Mutations in an antibody Fv designed against a DUF1450 domain-containing protein

A leucine in a cysteine-rich loop marked the chosen site on the target, a DUF1450 domain-containing protein from Bacillaceae. All structures and binding outcomes described here were computed, not measured.

Target sequence: METRKGAIKPSFSFCLTNLDMYSGVVEQKLRYKGFKTIEFHCLGLCADCMNGSVAIKDENEIVNPEEWLCSE

Starting Fv: VH: EVQLVESGGGLVQPGGSLRLSCAASGFTLSSYAMHWVRQAPGKGLEWVAATEIGGGITTYADSVKGRFTISADTSKNTAYLQMNSLRAEDTAVYYCARLQSSGFGGFDYWGQGTLVTVSS VL: DIQMTQSPSSLSASVGDRVTITCRASQSVAFLLAWYQQKPGKAPKLLIYSSDKLESGVPSRFSGSRSGTDFTLTISSLQPEDFATYYCQQLFNGVTFGQGTKVEIK

Co-folded model of the target and the binder:
């Protein structure tokens, strides 16, 4: 369950390059399930964005959003 | 030992051109994002351009778009900044810097800088 | 564009003082903020990355913290080698530096 009583749903921030290469499908799944997603432009130059699906959860934590969604 | 060494700075007239070099040692240039940062005399740091050489991605500050071109020669482990149509406000020390391998890090290595003076 | 505003622009302090420098982002930068030290005639040196992570080889008297879009660099006990200019840098959306804070001997 992604929503807690009295709590804001987690947000996920995605680098545009990572969305284009790895995370497009999981971002769509998160949006359909009602999670907030934020897109940013880290200039497409960070190693994390080039190494597989990655997001920043709640503006504070690096996660693999595919693994996170599966474990929920 | 990781090192970055800039070269190619000098005195040039407005409208002129210069090519700066950033020679890397102790790491493979194409495995990192490389950035150019400049600092006008007595002023703060200003980001200029970046490249992720392995991915073929380049990005520029609005103040230099269309005038500056970043490139690299991987066989020489060297990045370049081609500066055309130079203006007085481009006068600065130019640094090259490496972004940490984690994209959520900072610039962990910088060169010593090379001075570009644009003056009549 | 994201504007990074540092305060103060300069400060005077004595060896042993606790020094704090703040940096405010004009919009969210998540935790993607770095701090640099620069001495005259030298390149900047990375101190802190990811808001609060100490770079290897940097003395533990340096620390970083975040509260929303407000970021703080703290030097717990100022040393003679710490008189320098300090810059914050966001790397969330593009790259923007703060204007710098000069720390001078009192």
């Amino acid at each position: 369950m992604e929503t807690r009583k009295g709590a804001i749903k987690p947000s996920f921030s995605f680098c545009l390059t990572n969305l284009d290469m790895y995370s497009g499908v999981v971002e769509q799944k998160l949006r359909y399930k009602g999670f907030k997603t934020i897109e940013f432009h880290c200039l497409g130059l960070c190693a994390d964005c080039m190494n597989g699906s990655v997001a920043i959860k709640d503006e504070n934590e690096i996660v693999n959003p595919e693994e996170w969604l599966c474990s929920e | 030992e990781v090192q970055l060494v800039e070269s190619g700075g000098g005195l040039v007239q407005p409208g002129g051109s210069l090519r700066l070099s950033c020679a890397a040692s102790g790491f493979t240039l194409s495995s990192y994002a490389m950035h150019w940062v400049r600092q006008a005399p007595g002023k703060g740091l200003e980001w200029v351009a970046a490249t992720e050489i392995g991915g073929g991605i380049t990005t520029y500050a609005d103040s230099v778009k269309g005038r500056f071109t970043i490139s690299a020669d991987t066989s020489k482990n060297t990045a370049y900044l081609q500066m055309n149509s130079l203006r007085a406000e481009d006068t600065a020390v130019y640094y090259c810097a490496r972004l940490q391998s984690s994209g959520f890090g900072g610039f962990d290595y910088w060169g010593q800088g090379t001075l570009v003076t644009v003056s009549s | 564009d994201i504007q990074m505003t540092q305060s103060p622009s300069s400060l005077s302090a004595s060896v042993g003082d606790r020094v704090t420098i703040t940096c405010r982002a004009s919009q969210s930068v998540a935790f993607l903020l770095a701090w640099y030290q620069q001495k005259p005639g030298k390149a900047p040196k990375l101190l802190i990355y990811s808001s609060d992570k100490l770079e290897s080889g940097v003395p533990s008297r340096f620390s970083g913290s975040r509260s929303g879009t407000d970021f703080t660099l703290t030097i717990s006990s100022l040393q003679p080698e710490d008189f320098a200019t300090y810059y914050c840098q966001q790397l969330f959306n593009g790259v923007t530096f703060g204007q710098g804070t000069k720390v001078e001997i009192k």

The prefixes H: and L: denote the binder's heavy and light chains, each numbered sequentially, and unprefixed residues belong to the target. Initially, the heavy chain surrounded that leucine, L45, and extended H:F104 toward D48, I56 and I62. The light chain met F40, H41, L43 and the stretch from I56 to I62. Each mutant was built on and compared with the best design so far, the incumbent.

H:A33→P, in CDR-H1, was predicted to be neutral. Alanine had rested against L45, whereas proline only grazed L45 and A47, apparently at little cost. Alanine was retained.

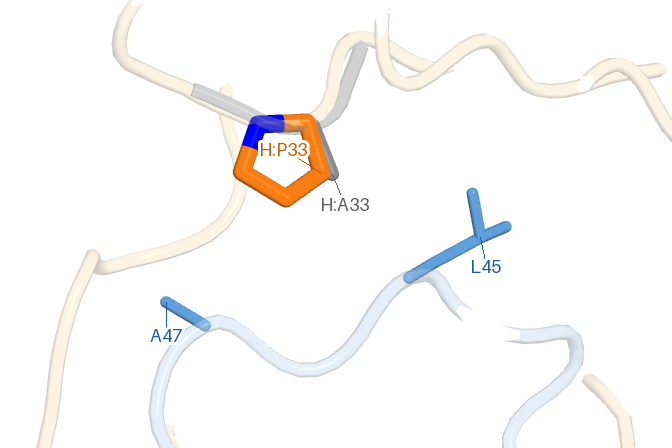
H:A33→P beside L45 and A47, with the old side chain gray, the new one orange and target residues blue. Only one of the repeated predictions is pictured each time, with dashes for its possible hydrogen bonds; a bond that most other predictions lack is treated as absent in the text.

H:E52→F with L:F31→M outperformed the starting design in silico. In CDR-H2, phenylalanine kept the glutamate's contact with L45 and added M50, plausibly suiting these nonpolar neighbors better than a charge. In CDR-L1, methionine preserved contact with I56, N60 and I62, while its backbone gained a hydrogen bond to that of E59. Either mutation could have been responsible, and both entered the incumbent.

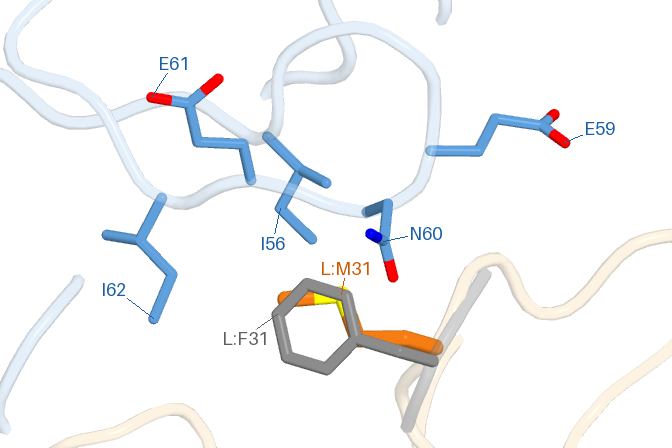
L:F31→M with I56, E59, N60 and I62.

H:L99→G with H:F104→Y, both in CDR-H3, came out level in the prediction. Glycine gave up the leucine's contacts with L45 and C46, although H:H35 now met L45, perhaps compensating. Tyrosine lay against C46, C49, V54, I56 and I62 just as phenylalanine had, suggesting that either ring fitted. Neither mutation was kept.

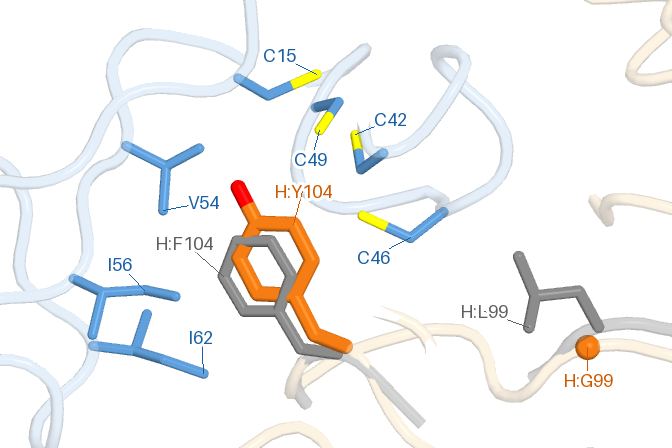
H:F104→Y and H:L99→G with C46, C49, V54, I56 and I62.

H:S102→H with L:L32→F underperformed severely in silico. The serine had only skirted A47 and D48, while the leucine had nestled against F40 and I56. The mutant could not be placed reliably on the target, so crowding by either larger side chain remained conjecture. The pair was discarded.

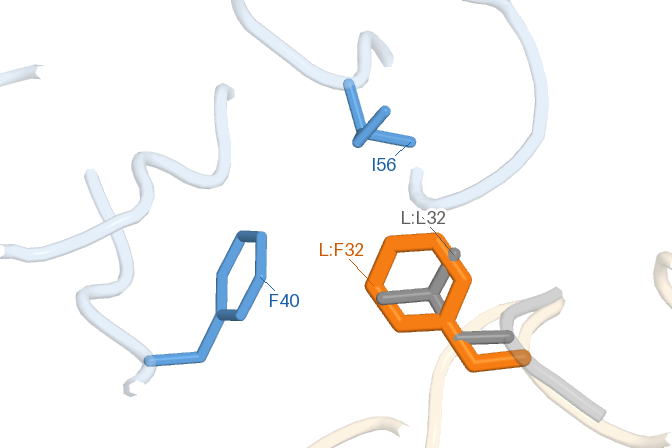
L:L32→F with F40 and I56.

H:S101→D with L:A30→G was predicted to be deleterious. The serine had been marginally in touch with A47 and D48, and the alanine had leaned on E59. No dependable binding pose emerged. Repulsion from D48 or loss of the alanine's methyl group might have contributed, and both mutations were dropped.

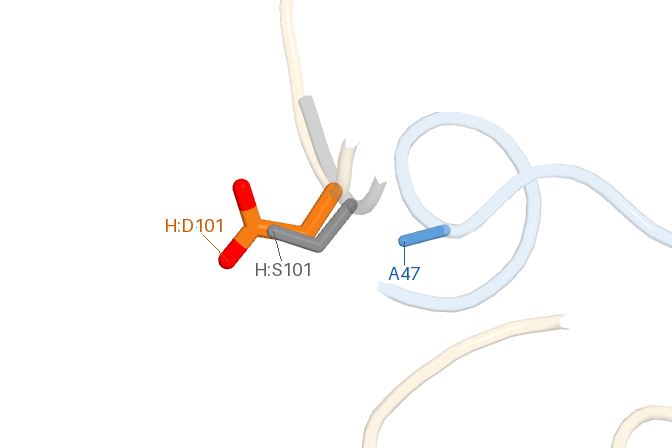
H:S101→D near A47.

H:T59→N, in CDR-H2, made no appreciable difference to the prediction. Asparagine kept the threonine's contact with L43 and added a hydrogen bond to its backbone. Losses elsewhere, including the H:W47 contact with L43 and a backbone bond from L:F92 to H41, may have offset this. The incumbent stood.

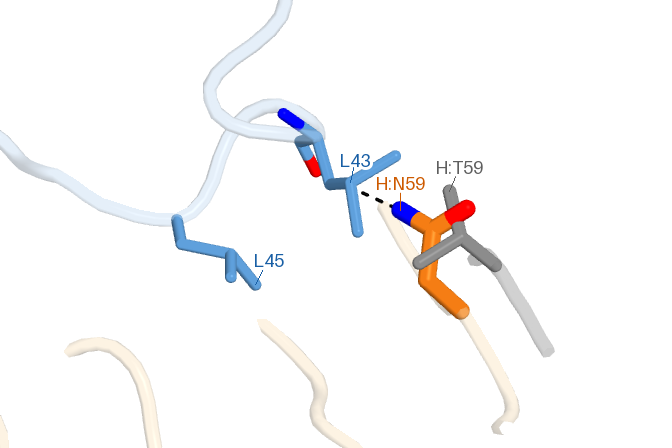
H:T59→N with L43 and L45.

H:S102→D with L:M31→F came out behind in the prediction. Aspartate lost the serine's faint contact with A47 and D48, possibly through charge repulsion. The restored phenylalanine still met I56, N60 and I62 but lacked the backbone bond to E59. This was consistent with a preference for methionine, though the accompanying mutation prevented a clean test. Neither was adopted.

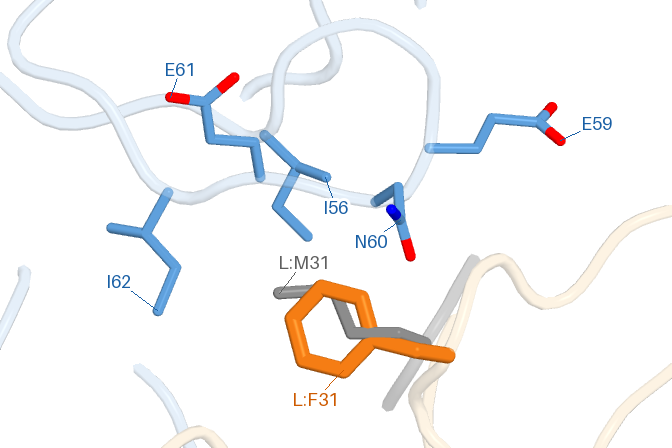
L:M31→F with I56, E59, N60 and I62.

H:I57→A, in CDR-H2, performed about as well as the incumbent in silico. The shorter side chain still touched G44 but no longer reached L45, suggesting that this part of the leucine's cover was dispensable. Isoleucine stayed.

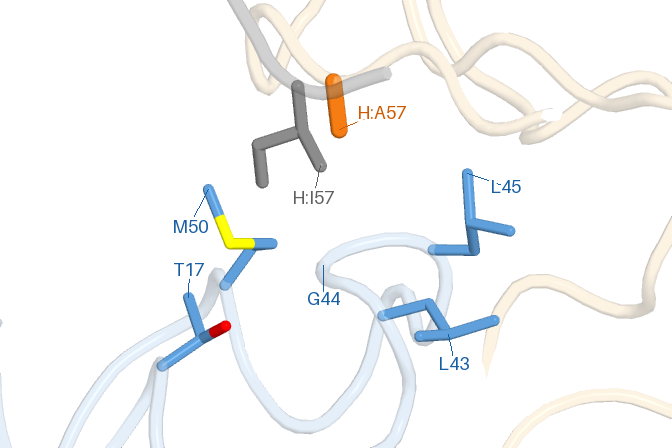
H:I57→A with G44 and L45.

H:F104→L with L:F92→K underperformed in silico. Leucine kept I56 and I62 and engaged D48, but lost C46, C49 and V54, as though too small for the surface the ring had covered. In CDR-L3, lysine retained the F40 contact and formed a salt bridge with E59, but lost backbone bonds to H41 and C42. Meanwhile L:R66 lost its own salt bridge to E59, so the ion pair had merely changed hands. The mutant was set aside.

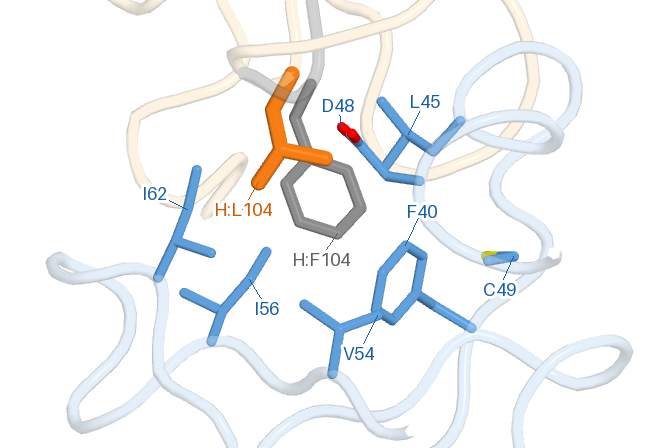
H:F104→L with C49, V54, I56 and I62.

For H:S102→P with L:G94→W, the predicted effect was neutral. Proline, like serine, stayed at the fringe of D48. In CDR-L3, tryptophan preserved the glycine's backbone bond to H41 and also lay against that residue, with no evident net return. Neither was carried forward.

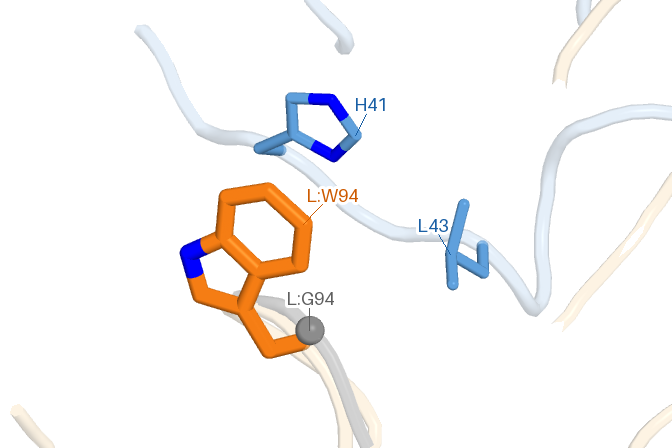
L:G94→W with H41 and L43.

H:G55→F with L:F92→M came out ahead in the prediction. Glycine in CDR-H2 had scarcely reached M50, whereas phenylalanine contacted both M50 and M21, and aromatic rings often pair well with methionine. L:M92 kept the F40 contact without the earlier backbone bonds to H41 and C42. The added nonpolar burial was a plausible explanation, although neither mutation was tested alone. This mutant became the incumbent.

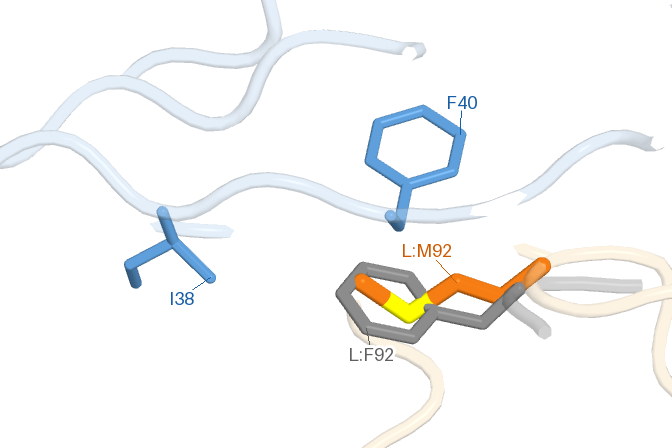
L:F92→M with I38 and F40.

H:L99→H was predicted to be beneficial and was adopted. Histidine exchanged the leucine's contact with C46 for a hydrogen bond to the L45 backbone. H:A33, H:F52 and H:T59 also closed on L45, although H:F55 lost M21 and H:T59 lost a bond to L43. Since glycine had been tolerated here in an earlier pair, the gain probably reflected a well-placed polar group more than bulk.

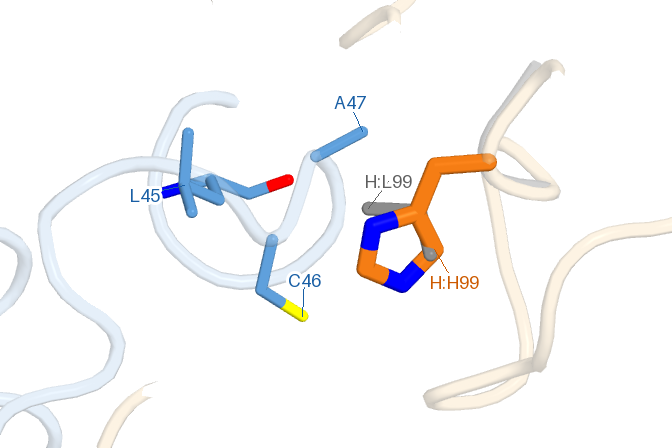
H:L99→H with L45, C46 and A47.

H:S102→Y with L:S28→E fell behind the incumbent in silico. Tyrosine, like serine, only brushed D48. In CDR-L1, glutamate replaced a hydrogen bond to E59 with a close approach of two negative charges, a likely penalty. The bond from H:H99 to L45 also disappeared. Both mutations were rejected.

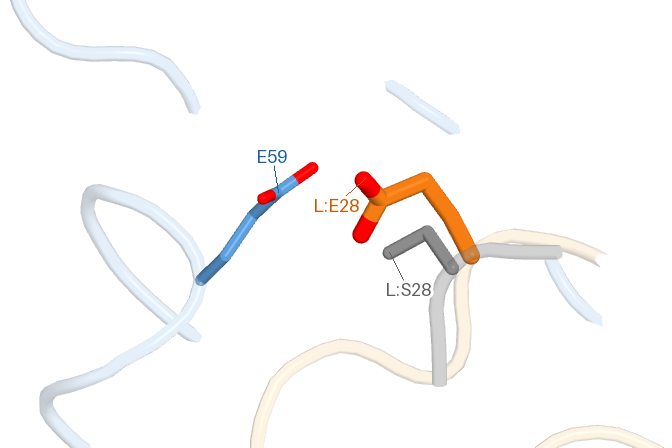
L:S28→E beside E59.

H:H35→W with H:T59→N outperformed the incumbent in silico and replaced it. In CDR-H1, tryptophan offered L45 a broader nonpolar face than histidine had. Asparagine stayed against L45 and traded the threonine's packing against L43 for a hydrogen bond to its backbone, while H:I57 regained L45. The asparagine alone had been neutral in an earlier background, hinting that the gain depended on the tryptophan or on the changed surroundings.

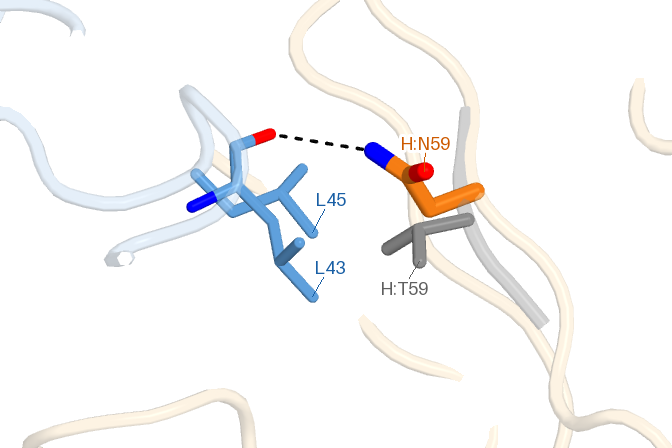
H:T59→N with L43 and L45.

H:F52→I was deleterious in the prediction and was not kept. Isoleucine still touched L45 and M50 but lost A47. As the only mutation, it suggested that hydrophobicity was not sufficient here and that the ring's reach or flat shape mattered.

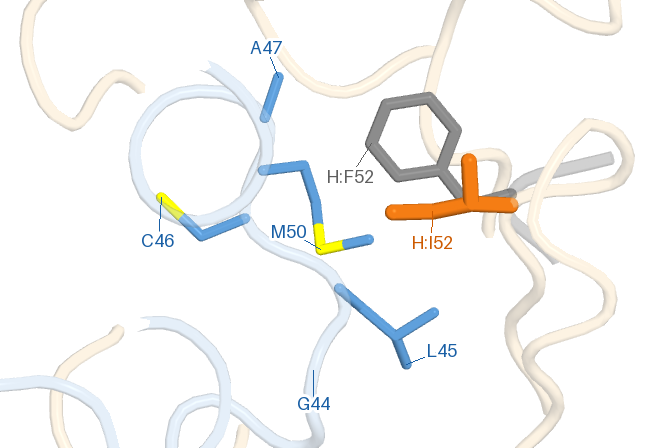
H:F52→I with L45, A47 and M50.

H:F52→L with L:M31→I came out far behind in the prediction. Leucine held only M50, releasing L45 and A47. Isoleucine maintained contact with I56, N60 and I62 but lost the backbone bond to E59, perhaps because branching near the main chain disturbed the fit. H:A33 also parted from L45, and L:N93 lost its bond to H41. The incumbent was unchanged.

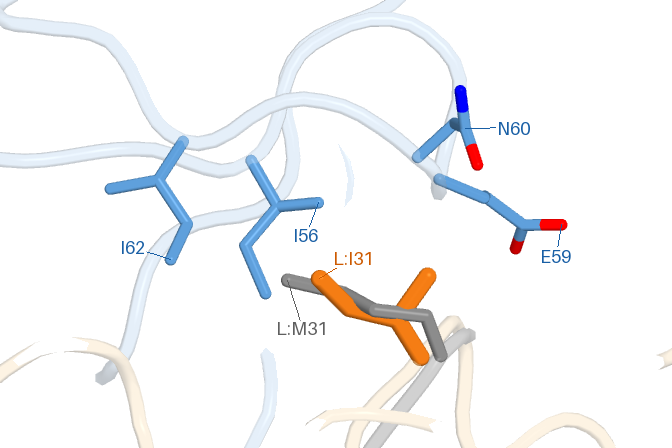
L:M31→I with I56, E59, N60 and I62.

H:G105→V with L:M31→V was predicted to be strongly deleterious and was discarded. In CDR-H3, valine lost the glycine's slight contact with D48 and may have strained the loop. L:V31 kept only N60, giving up I56, I62 and the bond to E59. H:W35 and H:F52 both lost L45, indicating a disturbance beyond the mutated positions.

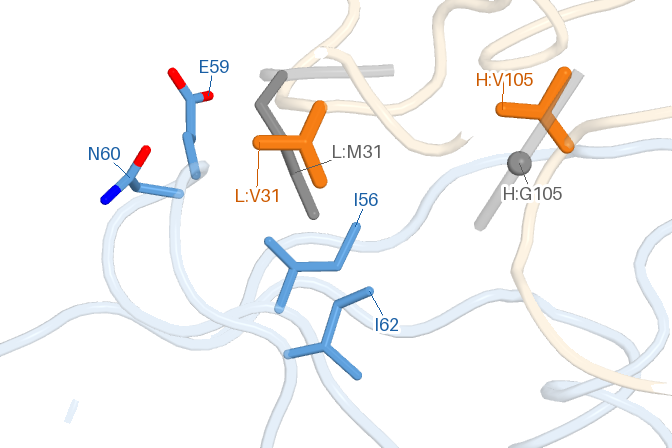
L:M31→V and H:G105→V with I56, E59, N60 and I62.

The best design overall carried H:H35→W, H:E52→F, H:G55→F, H:T59→N, H:L99→H, L:F31→M and L:F92→M. It far outperformed the starting Fv in silico, and its interface was modelled with confidence.

Final Fv: VH: EVQLVESGGGLVQPGGSLRLSCAASGFTLSSYAMWWVRQAPGKGLEWVAATFIGFGITNYADSVKGRFTISADTSKNTAYLQMNSLRAEDTAVYYCARHQSSGFGGFDYWGQGTLVTVSS VL: DIQMTQSPSSLSASVGDRVTITCRASQSVAMLLAWYQQKPGKAPKLLIYSSDKLESGVPSRFSGSRSGTDFTLTISSLQPEDFATYYCQQLMNGVTFGQGTKVEIK

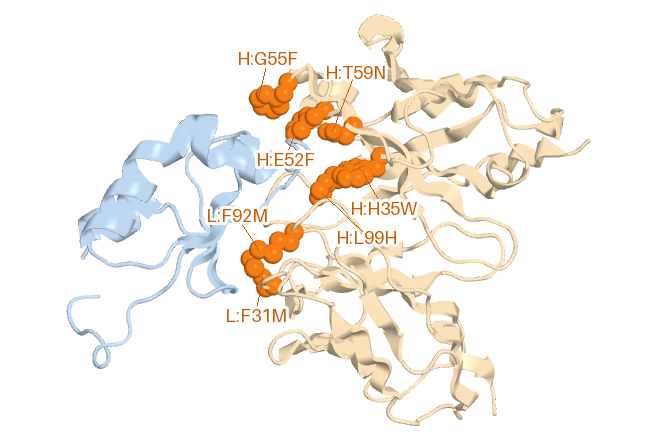
The final complex, with the target pale blue, the binder pale orange and side chains that differ from the start as orange spheres.

Taken together, the predictions favored aromatic cover for L45, A47 and M50, supplied by H:W35, H:F52 and H:F55, with hydrogen bonds from H:H99 and H:N59 to the target loop's backbone. An aromatic ring at H:104 suited the surface formed by C46, C49, V54, I56 and I62. On the light chain, they favored a long, unbranched methionine at L:31 against I56, N60 and I62, and nonpolar L:L32 and L:M92 against F40. L:S28 and L:R66 provided polar partners for E59, while L:N93 and L:G94 bonded to the H41 backbone.

The clearest predicted liability was replacing the ring at H:52 with an aliphatic side chain. Evidence from paired mutations also argued against acidic residues near D48 or E59, β-branched residues at L:31, leucine at H:104, and added bulk at L:32 or H:105.